Designing a nanobody against a MerR family regulator

The target is a bacterial transcriptional regulator of the MerR family, possibly just one domain of it.

Target sequence: MKRNDAQKKTGLTRKALEYYEEQGLVMPLREENGYRRYSEKDIDKLNEISLYRKMGLSVSEIKSFLFSESKKEILGEIVKDKKIRLDIAIKRINLLEKFVASGVSDDI

Starting nanobody: EVQLVESGGGLVQAGGSLGLSCSASGLPFDFLDMGWYRQAPGKQREFVARIRFNGYIDYADTVKGRFTISRDNAKNTVYLQMNSLKPEDTAVYYCSSKVGSFSEYWGQGTLVTVSS

The site is mostly helical. It comprises target residues Lys8 to Gly11, a stretch from Asn47 to Met55, and Lys71, Lys72 and Leu75. Both chains are numbered sequentially, without an antibody numbering scheme.

All structures and effects here come from comparing computer-predicted interfaces, not from measurement. Each candidate is made from the baseline, the best design so far, and is compared with it. Replacements are always in the binder and carry forward only where stated.

1. What does Phe53→Leu + Ser101→Gly do? Phe53, in CDR2, rests on the target's Ser50, Leu51 and Lys54, while Ser101, in CDR3, hydrogen-bonds to its Glu48 and Lys71. Result: The pair is predicted to diminish binding greatly, and no reliable pose emerges. Losing either the aromatic ring or the hydroxyl could be responsible.

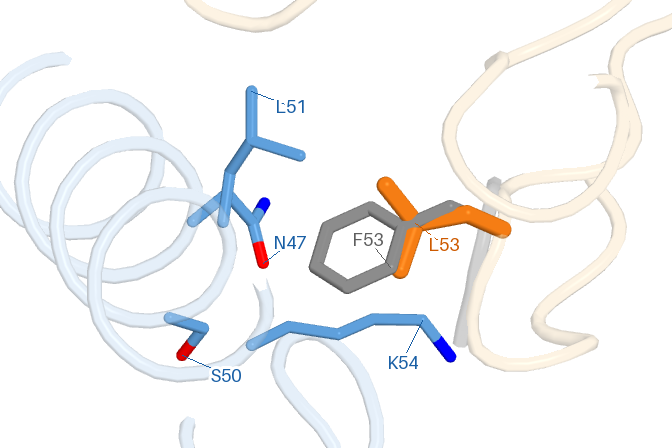
Phe53→Leu near target Asn47, Ser50, Leu51 and Lys54, with the old side chain gray, the new one orange and target residues blue. Each close-up shows one of several predicted models, with close polar atoms joined by dashes; the text follows the consensus of the predictions, so the two can differ.

2. How does Phe53→Glu + Gly100→Tyr fare? Phe53 covers target Leu51 and its neighbors, and Gly100 in CDR3 only grazes that leucine. Result: The candidate scores far below the baseline. Its placement is uncertain, but a charge against leucine and added bulk in CDR3 are both plausible costs.

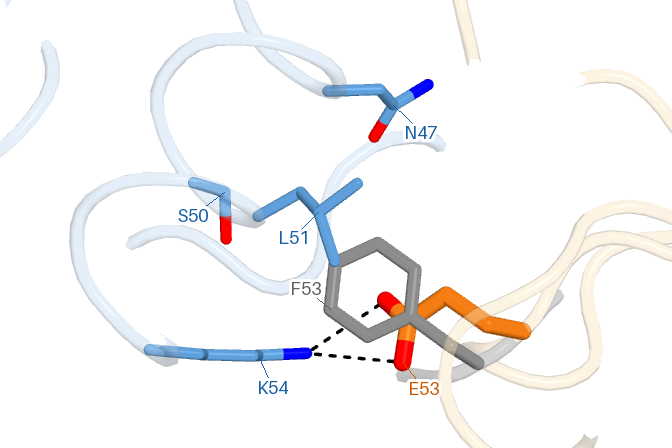
Phe53→Glu beside target Asn47, Ser50, Leu51 and Lys54.

3. What about Gly100→Asp alone, where the glycine just brushes target Leu51? Result: The calculation strongly disfavors it and finds no dependable pose. The loop may need glycine's small size or flexibility, and a carboxylate could also repel the target's nearby Glu48.

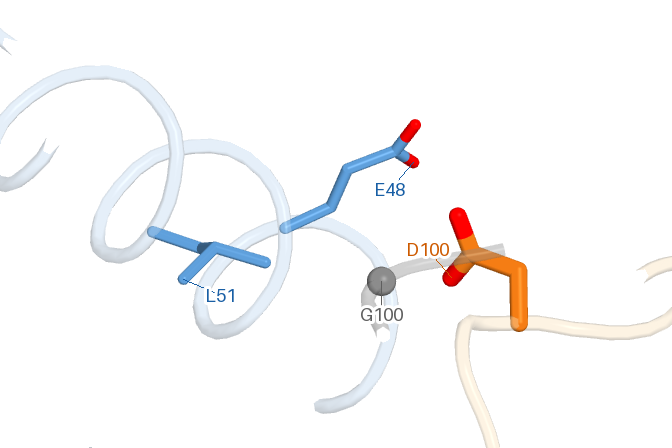
Gly100→Asp, laid onto the baseline's pose, with target Glu48 and Leu51.

4. What follows from Asn54→Phe + Gly100→Phe? Asn54 in CDR2 hydrogen-bonds to target Asn47 and the backbone of Thr10, and Gly100 lies at the edge of target Leu51. Result: This is predicted to impair binding. No trustworthy pose is available, so crowding by either ring is only a guess.

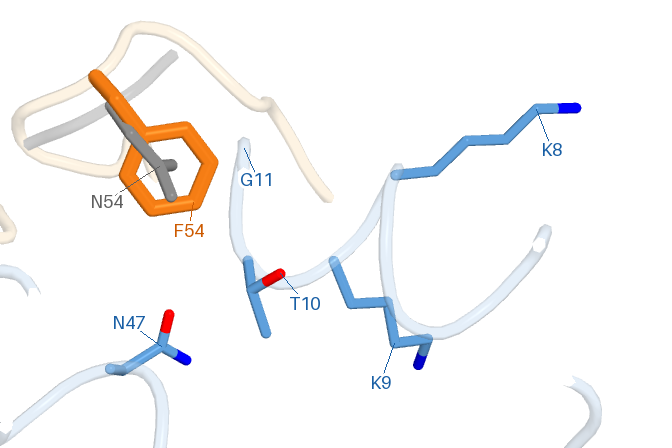
Asn54→Phe with target Lys8, Lys9, Thr10, Gly11 and Asn47.

5. How does the site respond to Asp30→Arg + Ser101→Lys? Asp30 in CDR1 lightly touches target Lys54, and Ser101 links target Glu48 and Lys71. Result: The candidate is far inferior by the score and lacks a convincing pose. Both new positive charges would lie near target lysines, so repulsion may contribute.

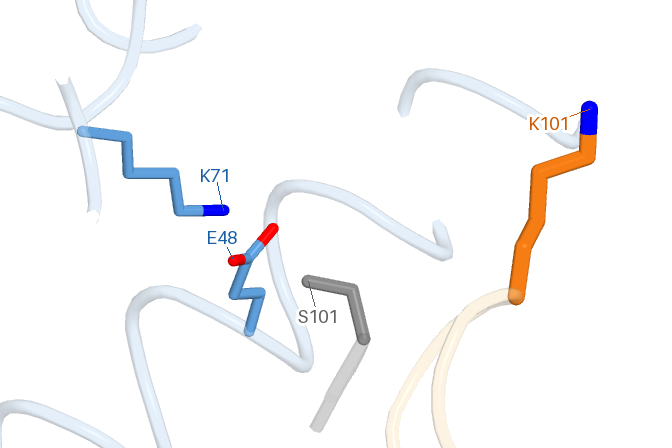
Ser101→Lys, laid onto the baseline's pose, with target Glu48 and Lys71.

6. What is the effect of Arg52→Ser + Phe53→His? The binder's Arg52 leans on target Asn47, and Phe53 on target Ser50, Leu51 and Lys54. Result: It scores below the baseline. The model cannot place it with confidence, though smaller, polar side chains might cover this helix less well.

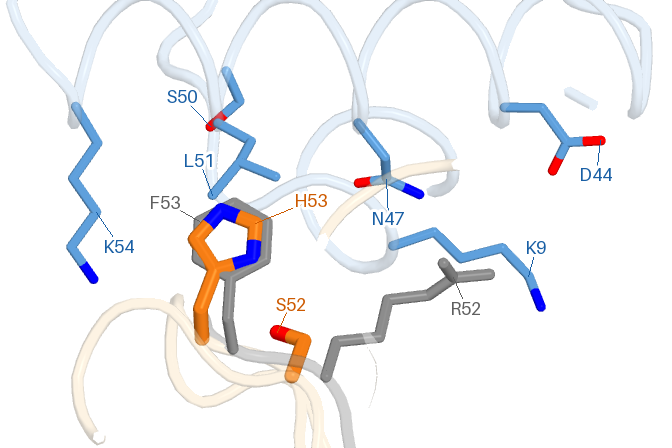
Arg52→Ser + Phe53→His with target Lys9, Asp44, Asn47, Ser50, Leu51 and Lys54.

7. What happens with Ser101→Val + Phe102→Ile? Ser101 bonds to target Glu48 and Lys71, and Phe102 lies against target Tyr52. Result: The pair is predicted to diminish binding, and its pose is unresolved. A hydroxyl and an aromatic ring disappear together, and either could matter.

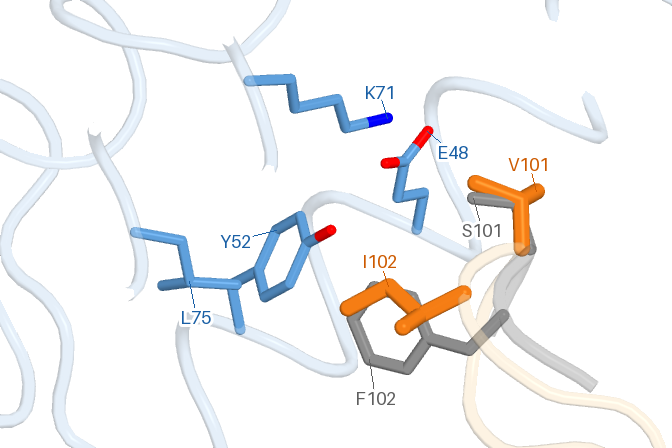
Ser101→Val + Phe102→Ile with target Glu48, Tyr52, Lys71 and Leu75.

8. Where does Phe31→Leu + Tyr56→Arg lead? Phe31 in CDR1 contacts target Leu51, Lys54 and Met55, and Tyr56 in CDR2 lies along target Lys8 and Lys9. Result: It is disfavored by the calculation, with no settled pose. Leucine may cover too little of the nonpolar patch, or arginine may repel the lysines.

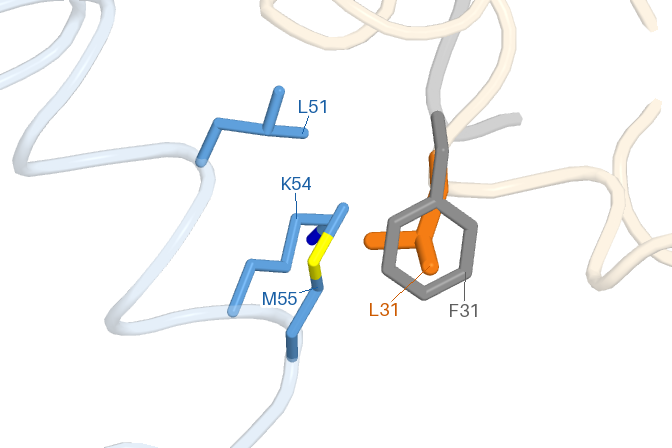
Phe31→Leu beside target Leu51, Lys54 and Met55.

9. What comes of Asn54→Leu + Tyr56→Phe? Asn54 hydrogen-bonds to target Thr10 and Asn47, and Tyr56 meets target Lys8 and Lys9. Result: The candidate scores about level with the baseline and is not kept. Leu54 only skims target Thr10 and Ser50, but Phe56 spreads across target Lys8 to Gly11. Target Asn47 gains a hydrogen bond from binder Asp33 and contact with Phe53. These additions may offset the lost bonds.

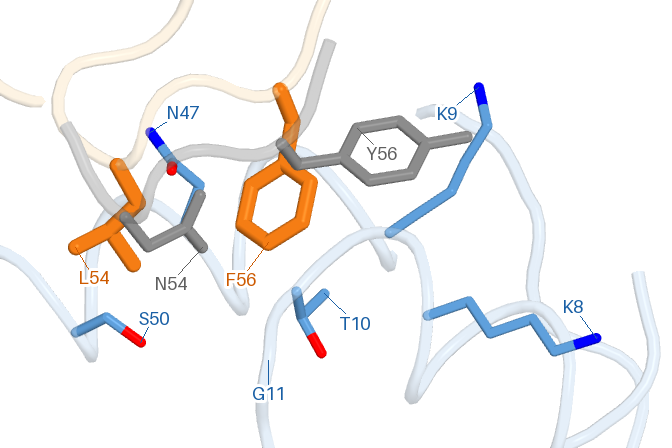
Asn54→Leu + Tyr56→Phe with target Lys8 to Gly11, Asn47 and Ser50.

10. How does Arg52→Pro + Phe53→Asn compare? The old residues together cover target Asn47, Ser50, Leu51 and Lys54. Result: It is predicted to impair binding severely, and no credible pose is found. Proline might distort CDR2, and asparagine offers little nonpolar surface.

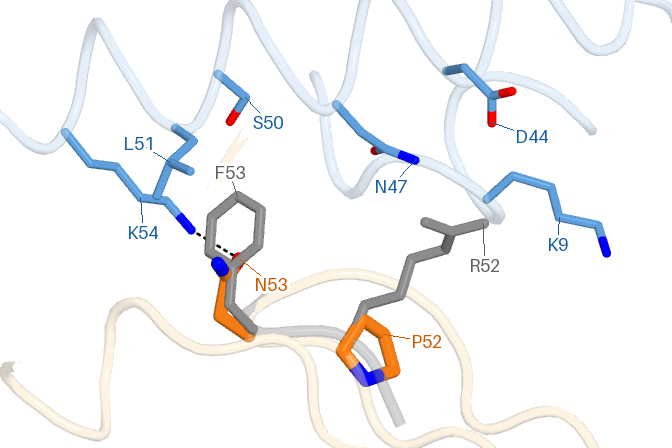
Arg52→Pro + Phe53→Asn with target Lys9, Asp44, Asn47, Ser50, Leu51 and Lys54.

11. What does Arg52→Leu + Asp58→Asn do? Arg52 rests on target Asn47, and Asp58 in CDR2 has slight contact with target Lys9. Result: The pair is predicted to boost binding and becomes the baseline. Leu52 keeps the contact with Asn47, while Asn58 has no steady partner. Binder Arg50 gains a salt bridge to target Asp44, and Tyr56 leaves target Lys8. Removing two charges may free Arg50 to pair with the target, but neither replacement can be credited alone.

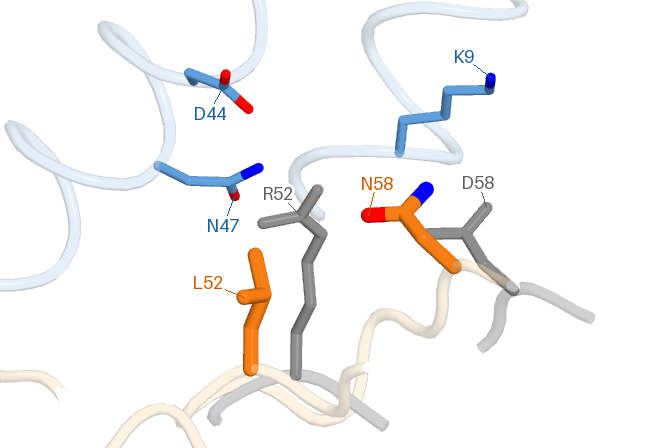
Arg52→Leu + Asp58→Asn with target Lys9, Asp44 and Asn47.

12. What is the effect of Phe102→Tyr? In this baseline, Phe102 nestles among target Tyr52, Phe65, Lys71 and Leu75. Result: The candidate is inferior by the score. Tyr102 only brushes target Tyr52 and Lys71. Tyr56 regains target Lys8, but the Arg50 salt bridge, Leu52's contact with target Asn47 and Ser101's bond to target Glu48 all go. A hydroxyl at the ring's tip probably fits this largely nonpolar pocket poorly.

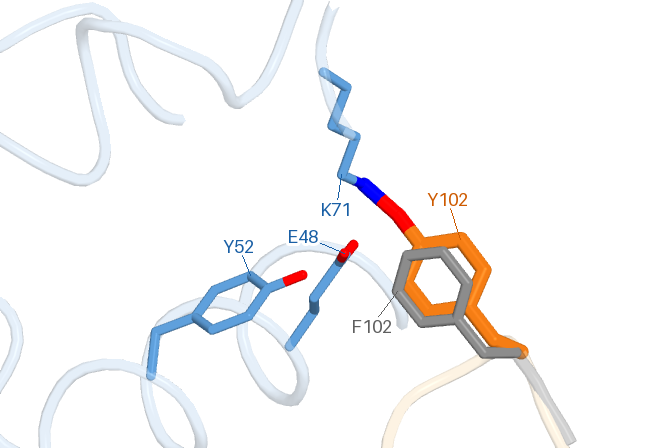
Phe102→Tyr, with the old binder laid onto the new pose, near target Glu48, Tyr52 and Lys71.

13. How does Gly100→Leu fare? The glycine lightly touches target Glu48, Leu51 and Tyr52. Result: It is predicted to diminish binding. Leu100 does settle against target Leu51 and Tyr52, and Tyr56 regains target Lys8, yet the same Arg50, Leu52 and Ser101 interactions vanish as in the previous candidate. A side chain here seems to shift the binder, costing more than it adds.

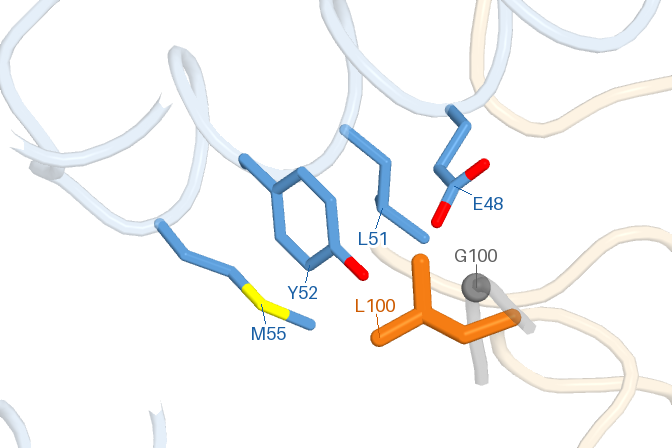
Gly100→Leu with target Glu48, Leu51, Tyr52 and Met55.

14. What about Phe102→Trp, where the old ring meets target Tyr52, Phe65, Lys71 and Leu75? Result: The calculation favors it, and it becomes the baseline. Trp102 hydrogen-bonds to target Tyr52 and lies against Lys71, Lys72 and Leu75. Indole offers a broad face and an NH donor placed differently from tyrosine's hydroxyl. That apparently outweighs losing the Arg50 salt bridge, Leu52's contact with target Asn47 and Ser101's bond to target Lys71.

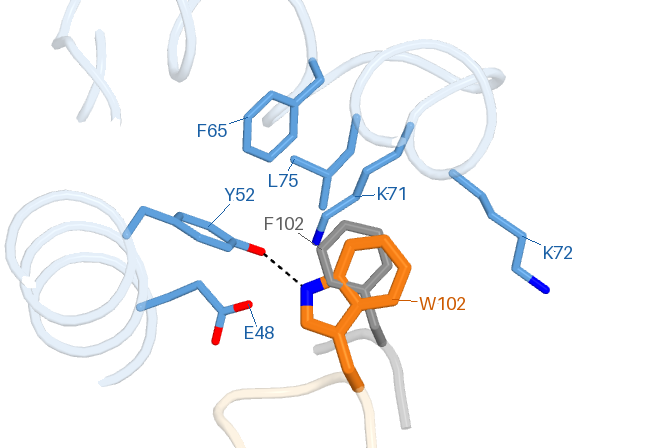
Phe102→Trp with target Glu48, Tyr52, Phe65, Lys71, Lys72 and Leu75.

15. What follows from Phe53→His + Val99→Leu? Phe53 sits on target Ser50, Leu51 and Lys54, and Val99 in CDR3 grazes target Leu51 and Met55. Result: The candidate scores below the baseline. His53 keeps those contacts and hydrogen-bonds to target Ser50 and, through backbone, Lys54, while Leu99 presses on target Leu51. Binder Asp30, Leu52 and Tyr56 also gain contacts, although Asn54 loses its bond to target Asn47. With so much gained, the contacts do not readily explain the decline.

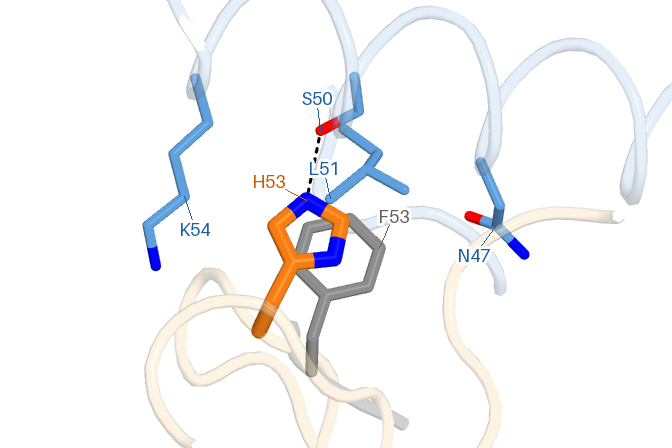
Phe53→His with target Asn47, Ser50, Leu51 and Lys54.

16. What does Phe53→Val do alone, at the ring covering target Ser50, Leu51 and Lys54? Result: It is far inferior by the score. Val53 scarcely reaches target Lys54. Asn54 and Ser101 lose bonds to target Asn47 and Glu48 respectively, while Asp30 gains a backbone bond to target Lys54 and Asn54 rests on target Thr10. Valine is probably too short to cover the helix as the ring does.

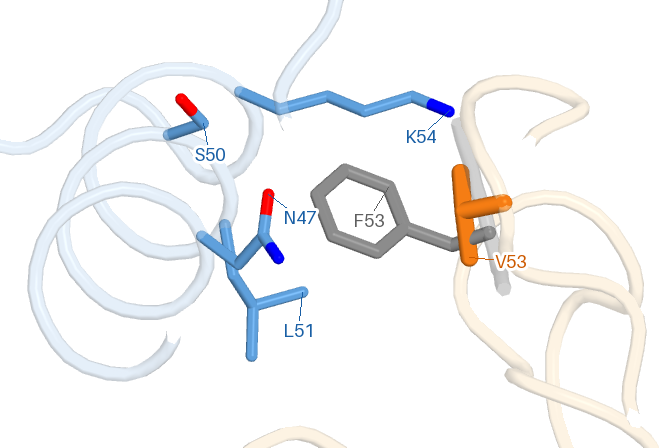
Phe53→Val with target Asn47, Ser50, Leu51 and Lys54.

17. How does Phe31→Trp + Asn58→Glu compare? Phe31 contacts target Leu51, Lys54 and Met55, and Asn58 makes no lasting contact. Result: The pair is predicted to improve binding and is kept. Trp31 meets the same residues, Glu58 remains unpartnered, and Phe53 now also reaches target Asn47. The larger ring may cover the patch better, or the negative charge may suit the lysine-rich site; the effects cannot be separated.

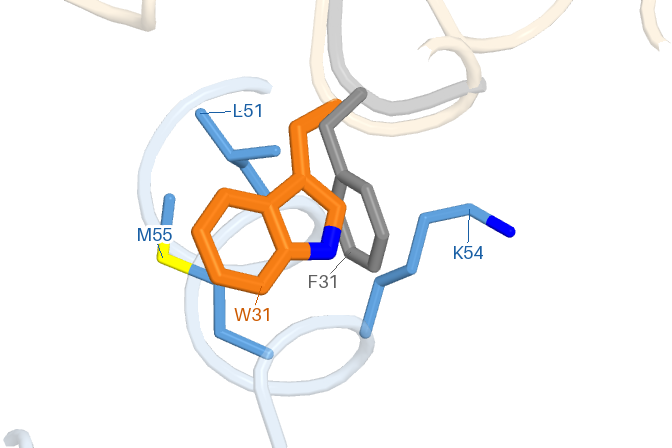
Phe31→Trp with target Leu51, Lys54 and Met55.

The best design overall is candidate 17, which differs from the start by Phe31→Trp + Arg52→Leu + Asp58→Glu + Phe102→Trp. It scores far above the starting nanobody, and its predicted interface is of moderate confidence.

Final sequence: EVQLVESGGGLVQAGGSLGLSCSASGLPFDWLDMGWYRQAPGKQREFVARILFNGYIEYADTVKGRFTISRDNAKNTVYLQMNSLKPEDTAVYYCSSKVGSWSEYWGQGTLVTVSS

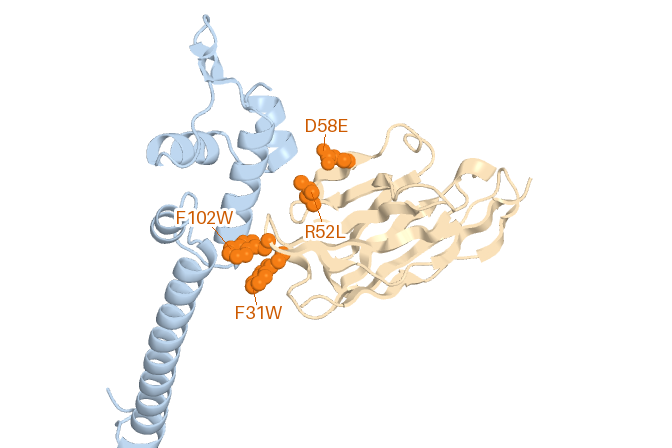
The final complex, with the target pale blue, the binder pale orange and side chains that differ from the start as orange spheres.

For this target, the predictions favor aromatic side chains at three binder positions. Trp31 covers target Leu51, Lys54 and Met55, and Phe53 spans target Asn47, Ser50, Leu51 and Lys54. Trp102 bonds to target Tyr52 and rests on Lys71, Lys72 and Leu75, and is the only gain traced to a single replacement.

Around these rings, binder Asp30 forms a salt bridge with target Lys54, Ser101 bonds to target Glu48, and Tyr56 lies on target Lys9. Asn54 bonds to target Asn47 and the backbone of Lys9 and Thr10, though leucine there is tolerated alongside Phe56. Leu52 and Glu58 belong to the favored design, but their individual value is unknown.

The calculations argue for keeping glycine at binder position 100 and avoiding valine at 53 and tyrosine at 102. More tentatively, since the evidence comes from paired replacements, they discourage other small or polar residues at 53, replacing Ser101, and adding positive charge near the target's lysines.